The target is the ribonuclease P protein component from the Microgenomates group.

Target sequence: MLPKKNRLTLKADFQTVLKQGKIQHAKYYAFSCVLTEAPEKKVGIIVSNKISKKAVERNKIRRAARAAAQEMLENLPNGILGVFLAKPQANLQTHGVLNKDAREVLKKVV

Starting minibinder: SEMDLNVAREFAKEYGLSEKALEEKKEYLKKNYGASEEEVAEGLYFYALKFAVLNGMKADDDD

Backbone model:
């Protein structure tokens, strides 16, 4: 599980990353990120209710992205603030498929 | 895709992004990126999603 200290939670940080971030794409996720001067690495996830009305499905998409971020945390640049943006086709995919895709998009920012 | 366009329009209706703004963004993506119809649809999805987040949609909600 991605530690709480590595989770992007502030509204202002989400806005900064979405307005100013460089975006990378995989099949089921995009990832937008900026590099700061701070050492901390923080990752957030956006899964719209337009992708699924079922919380279970949205949480599956979130957990797969967080697992990928945890698995690759040491490889991410220091000071990264990043946001996964789930794509509509992520709905009803398995954890393994989603995790692999999230890792693929993160490799583009390593 | 048609799914990306449908979701973009749903965000627009819910958060107040006009059909005119969507059409202008669509034309911008076509002219400035030479994008395929699929790439344009995906770009509109992310445009509308960003608008929704900036206008009150919850971003990282764990349950």
């Amino acid at each position: 599980m991605l530690p709480k200290k590595n989770r992007l939670t502030l509204k202002a940080d989400f806005q900064t990353v979405l307005k100013q971030g460089k975006i990378q794409h995989a099949k089921y996720y995009a990832f937008s990120c900026v590099l700061t001067e701070a050492p901390e690495k923080k990752v957030g996830i956006i899964v719209s209710n337009k992708i699924s009305k079922k919380a279970v499905e949205r949480n599956k998409i979130r957990r797969a992205a967080r697992a990928a971020a945890q698995e690759m945390l040491e490889n991410l640049p220091n000071g990264i603030l990043g946001v996964f943006l789930a794509k509509p086709q992520a709905n009803l995919q398995t954890h393994g498929v989603l995790n692999k895709d999230a890792r693929e998009v993160l490799k583009k920012v390593v | 895709s048609e799914m990306d366009l449908n979701v973009a329009r749903e965000f627009a209706k819910e958060y107040g992004l006009s059909e005119k703004a969507l059409e202008e963004k669509k034309e911008y993506l076509k002219k400035n990126y030479g994008a395929s119809e699929e790439e344009v649809a995906e770009g509109l999805y992310f445009y509308a999603l960003k608008f929704a987040v900036l206008n009150g949609m919850k971003a990282d909600d764990d349950d």

Every structure and every effect on binding described here is a computer prediction, not a measurement.

After E24Q, how well does this binder bind? Probably about as well as before, by the prediction. Position 24 lies in the binder's second helix, and neither glutamate nor glutamine makes steady contact with the target there, so the lost charge seems to matter little. The starting design remains the parent sequence.

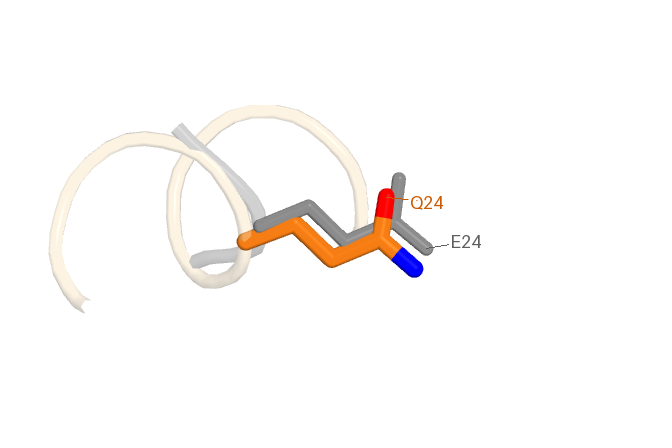
E24Q has no target residue near enough to draw; close-ups show the old side chain in gray, the new one in orange and target residues in blue. Only one of the repeated predictions is pictured each time, with dashes for its possible hydrogen bonds; the discussion ignores those that don't recur across predictions.

Does D4Y/F11L impair binding? No, it is predicted to improve it. In the binder's first helix, Asp4 only grazes the target's Pro88 and Gln89, whereas Tyr4 packs against Lys87 and Pro88 and hydrogen-bonds to Gln89. Leu11 keeps Phe11's contact with target Lys50 but gives up Ser48. Nearby, binder Met3 gains Gln89, while Glu42 and Asp60 lose some packing.

Tyrosine's broad ring and polar tip plausibly suit this patch, though the edits come together and neither can claim the gain alone. Both enter the parent sequence.

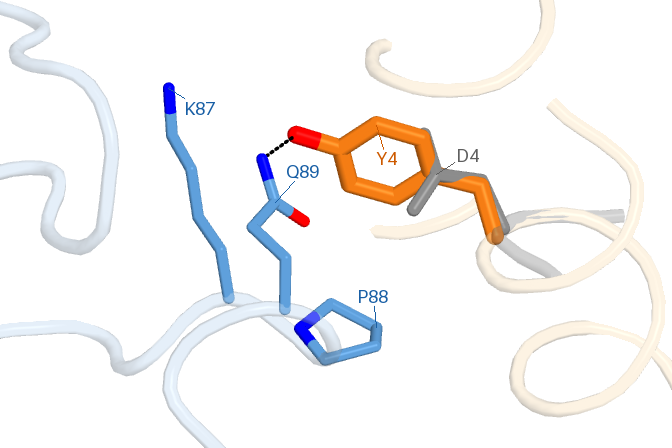
D4Y with the target's Lys87, Pro88 and Gln89.

Should we expect A59S to boost binding? No, expect essentially no change. In the binder's tail loop, Ser59 rests against target Phe14 just as Ala59 does. The added hydroxyl finds no new partner, and the edit is not kept.

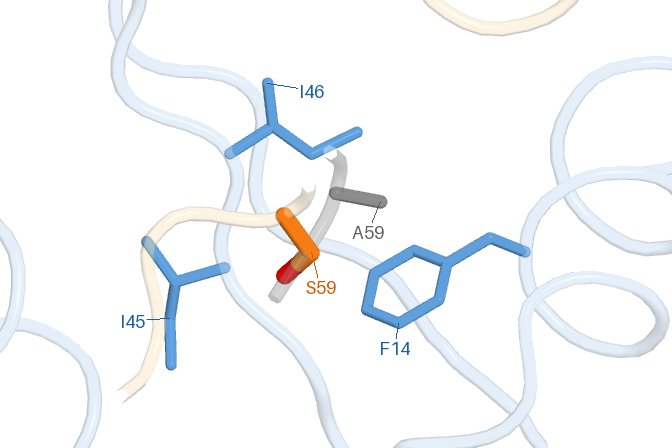
A59S with the target's Phe14, Ile45 and Ile46.

Would Y45R help or hurt the interaction? It is predicted to hurt badly. Tyr45, in the binder's third helix, hydrogen-bonds to the backbone of target Ala86 and packs against Pro88. With arginine, the binder can no longer be placed on the target with confidence. A likely reason is that a well-seated ring gives way to a flexible, positive side chain close to target Lys87. Tyr45 stays.

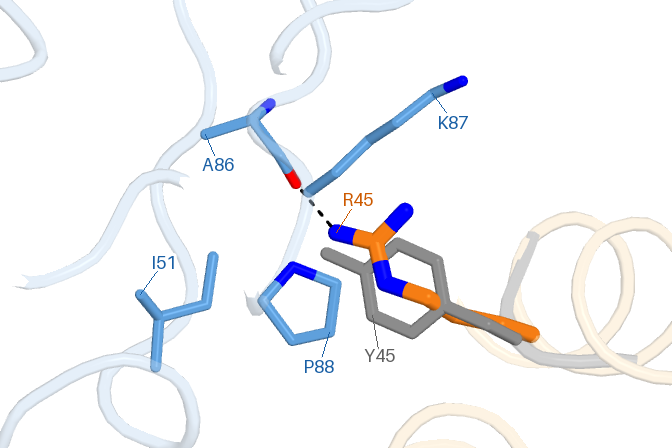
Y45R with the target's Ile51, Ala86, Lys87 and Pro88.

Where does the V7M/L49K variant land relative to the parent sequence? Far below it in predicted binding. Val7, in the first helix, lies against target Lys50 and Pro88, and Leu49, in the third, against Leu85. The variant has no reliable modelled arrangement, so there are no new contacts to read. Putting a charge against a leucine could be costly, but the longer Met7 may also contribute. Both edits are dropped.

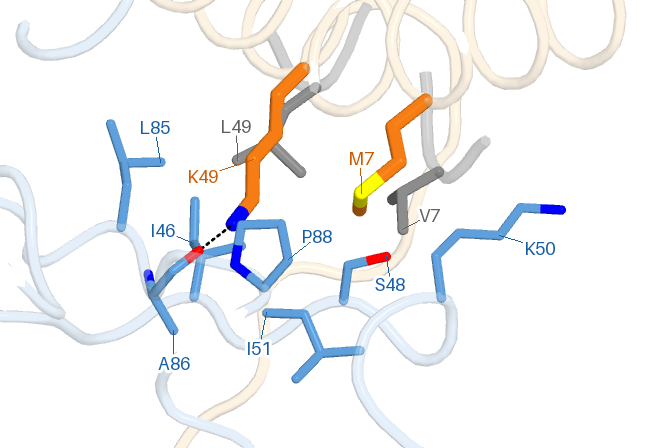
V7M/L49K with the target's Ile46, Ser48, Lys50, Ile51, Leu85, Ala86 and Pro88.

After E10W/E14Y, how well does the binder hold on? Probably far less well, according to the model. Both glutamates of the first helix pack against target Lys50, and Glu14 also forms a salt bridge with it. Trp10 still touches that lysine, but Tyr14 has no steady partner. Losing the bridge and the negative charge around the lysine is a reasonable explanation, though the share of each edit is unknown. The glutamates stay.

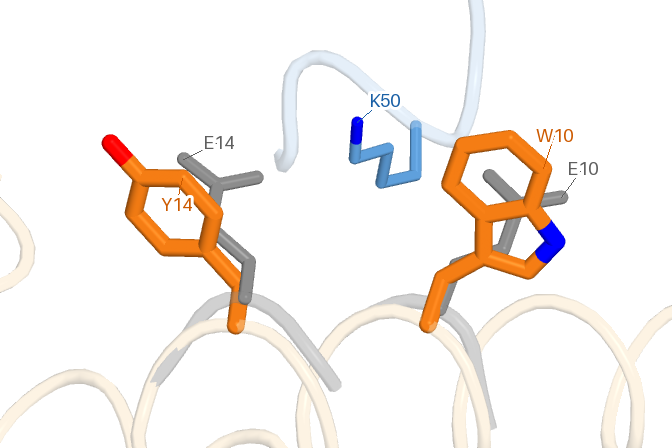
E10W/E14Y with the target's Lys50.

Does L11M/L49M impair binding? Yes, the prediction is that it does. Binder Met11 keeps target Lys50 and adds Ser48, while Met49 keeps Leu85 and adds Ile46. Touching more of the target evidently need not help, and the contacts do not explain this decline. The parent sequence retains both leucines.

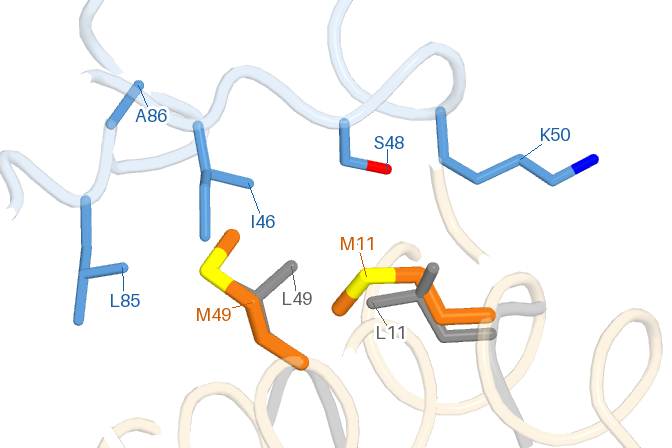
L11M/L49M with the target's Ile46, Ser48, Lys50, Leu85 and Ala86.

Should we expect a boost from L49F/D61Y? No, expect a steep decline. Binder Phe49 reaches target Ile46 as well as Leu85. In the tail, Asp61 forms salt bridges with target Arg62 and Arg66, which Tyr61 exchanges for packing on Thr9 and Phe14. Binder Asp62 also loses its bridge to Arg66, and Tyr4 loses Lys87.

Separating the acidic tail from the arginines may be the main cost, but a poor fit of Phe49 cannot be excluded. Neither edit is kept.

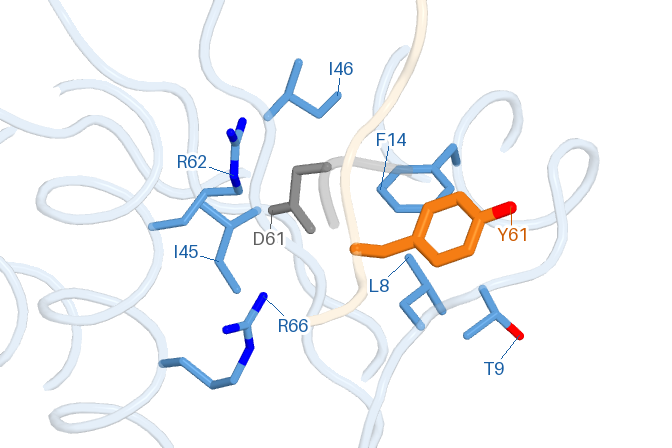
D61Y with the target's Leu8, Thr9, Phe14, Ile45, Ile46, Arg62 and Arg66.

Would E37D help or hurt? Neither, really, as modelled. The edit shortens a side chain in the third helix and preserves its charge, and neither version makes steady contact with the target. Binder Asp60 picks up target Phe14, without apparent benefit. The parent sequence is unchanged.

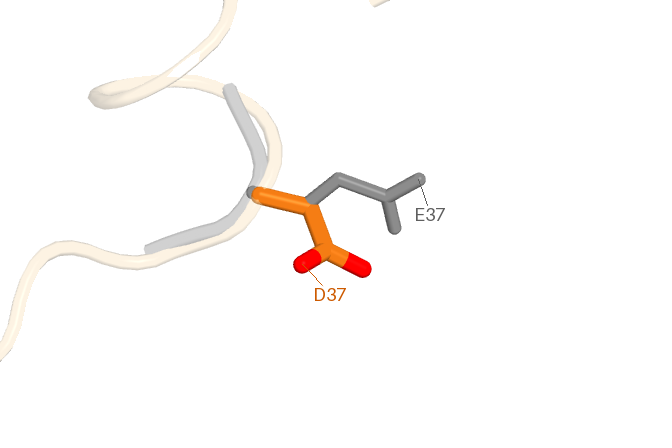
E37D, with no target residue close enough to be drawn.

Where does the A59V variant land? Above the parent sequence in predicted binding. Binder Ala59 touches only target Phe14, whereas Val59 also packs against Lys11 and Ile46. Serine made no difference here, which suggests that the site rewards a little more nonpolar bulk. This is a lone edit, so the gain belongs to the valine, and it is carried forward.

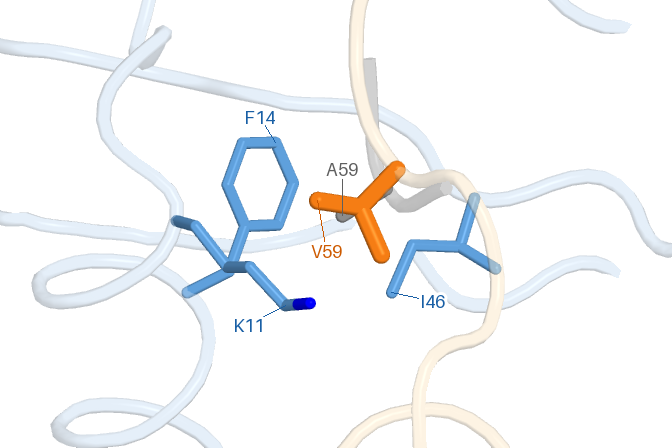
A59V with the target's Lys11, Phe14 and Ile46.

After M3F/V59Y, how well does this binder bind? The prediction says much less well than before. In the first helix, Phe3 keeps Met3's contact with target Pro88 but loses Gln89. In the tail, Tyr59 keeps Phe14 but loses Lys11 and Ile46. Elsewhere, binder Tyr4 gains packing on Gln89 and Asp60 a backbone hydrogen bond to Arg62, while Glu14 stops packing on target Lys50.

Tyrosine may be too large for the space valine fills, although Phe3 could share the blame. Both edits are discarded.

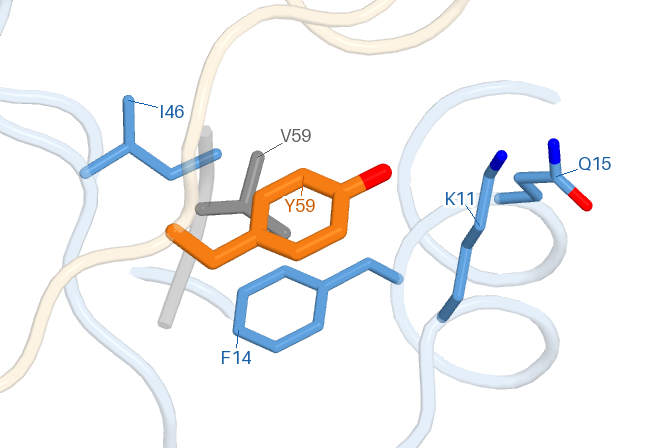
V59Y with the target's Lys11, Phe14, Gln15 and Ile46.

Does V40A/D60G impair binding? No, the model expects an improvement. Position 40, in the third helix, has no steady target contact as either valine or alanine. Asp60 has none in the parent sequence, and Gly60 merely brushes target Thr9 and Phe14. The gains appear elsewhere: the binder's own Lys50 packs against target Leu18, and Val53 makes a backbone hydrogen bond with Gln15.

Glycine may free the tail and let the third helix settle, or Ala40 may alter the binder's internal packing. This step cannot separate the two, and both join the parent sequence.

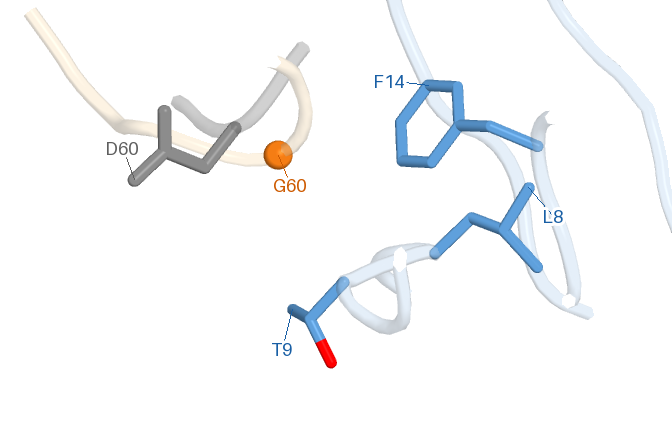
D60G with the target's Leu8, Thr9 and Phe14.

Should we expect F46K/V53I to boost binding? No, a large decline is predicted. Both positions are in the third helix, where Phe46 packs against target His25, Ala30, Leu85 and Lys87, and Val53 against Leu18, alongside its backbone bond to Gln15. The variant yields no trustworthy model of the complex. Trading a broadly packed ring for a positive charge near Lys87 looks more disruptive than adding one carbon to valine, but neither edit is tried alone. Neither is kept.

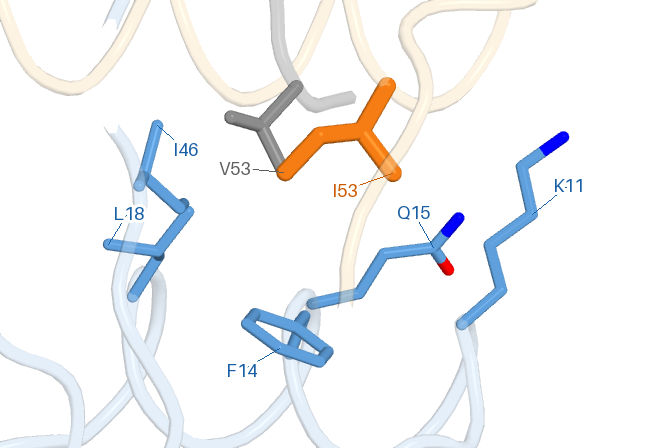
V53I with the target's Lys11, Phe14, Gln15, Leu18 and Ile46.

Would M3K help or hurt the interaction? Neither, in the prediction. Binder Met3 packs against target Pro88 and Gln89, which Lys3 only skims, and far away Asp61 gains a salt bridge with Arg66. Either methionine's packing contributes little or the bridge offsets its loss. The parent sequence keeps Met3.

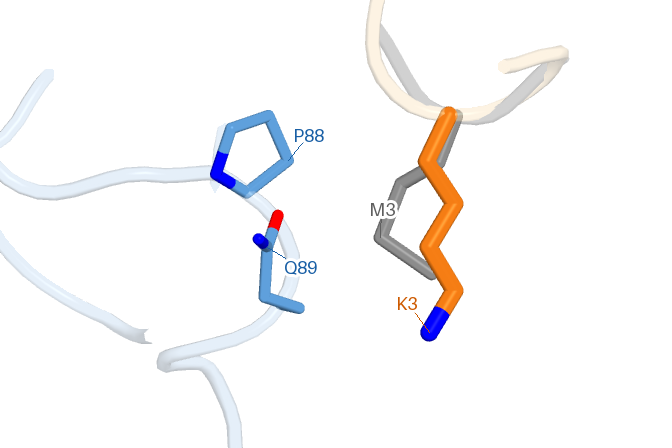
M3K with the target's Pro88 and Gln89.

Where does the E14D/K50W variant land relative to the parent sequence? The model puts it far below. Binder Asp14 keeps the salt bridge with target Lys50 but loses the packing that the longer glutamate supplies. In the third helix, binder Lys50 lies against target Leu18 and Lys19, whereas Trp50 touches only Leu18. Binder Val53 loses its bond to Gln15 and Leu54 loses Lys19, while Leu49 gains Ile46 and Asp61 bridges to Arg7.

The bulky tryptophan may shift the end of this helix, and the shorter acid may add to the damage. Both edits are dropped.

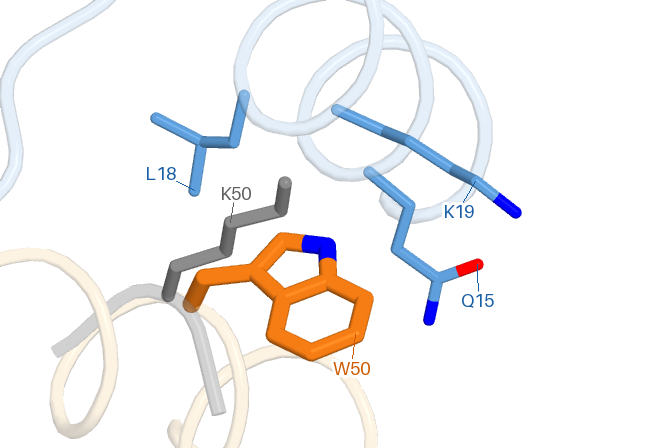
K50W with the target's Gln15, Leu18 and Lys19.

After V59A/G60D, how well does the binder bind? Probably less well, by the prediction. These edits restore the tail's starting residues. Ala59 still touches target Phe14 and Ile46 but loses Lys11, and Asp60 grazes Ile45 and Arg66 instead of Thr9 and Phe14. Binder Val53 gains Ile46 but loses its backbone bond to Gln15. Since Ala40 is still present, it apparently cannot sustain that bond alone, and the result supports keeping Val59 and Gly60 together.

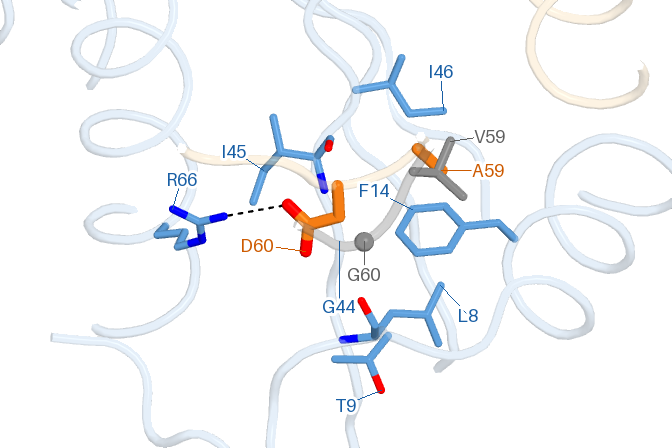
V59A/G60D with the target's Leu8, Thr9, Phe14, Gly44, Ile45, Ile46 and Arg66.

The best design overall carries D4Y/F11L/V40A/A59V/D60G. It is predicted to bind far better than the starting design, with a confidently modelled interface.

Final sequence: SEMYLNVARELAKEYGLSEKALEEKKEYLKKNYGASEEEAAEGLYFYALKFAVLNGMKVGDDD

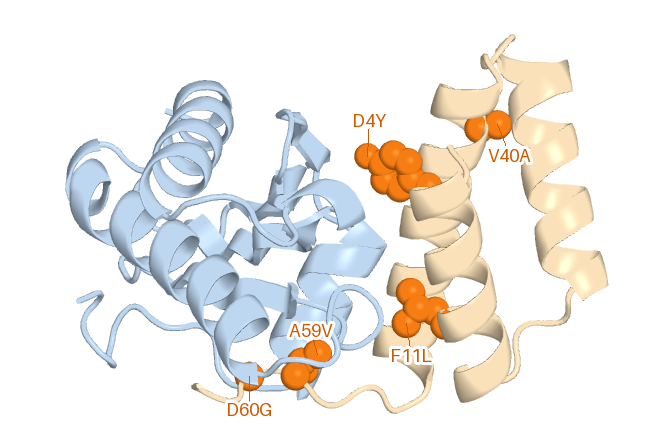
The whole final complex, with the target in pale blue, the binder in pale orange and the side chains that differ from the start as orange spheres.

So what does this target want from a binder? The predictions favor a third helix with aromatic and nonpolar side chains at its center: Tyr45 at the target's Ala86 backbone and Pro88, Phe46 across His25, Ala30, Leu85 and Lys87, and Leu49 on Leu85. Binder Lys50, Val53 and Leu54 extend that face along target Gln15, Leu18 and Lys19. In the first helix, they favor Tyr4 beside the target's Lys87 to Gln89 stretch, with Val7, Glu10, Leu11 and Glu14 gathered around target Lys50.

In the tail, they favor a compact nonpolar residue at 59, followed by glycine and then aspartates that can reach the target's arginines. In the final model, binder Asp62 pairs with Arg66 and Asp63 with Arg62 and Arg66, while Glu42 pairs with Lys87. The edits tried alone at binder positions 3, 24 and 37 make little predicted difference.

The predictions argue against positive charges at binder positions 45, 46 and 49, against replacing salt-bridging acids with aromatics, and against large rings at 49, 50 and 59. Of these warnings, only the one about arginine at 45 rests on a lone edit; the rest are inferred from pairs.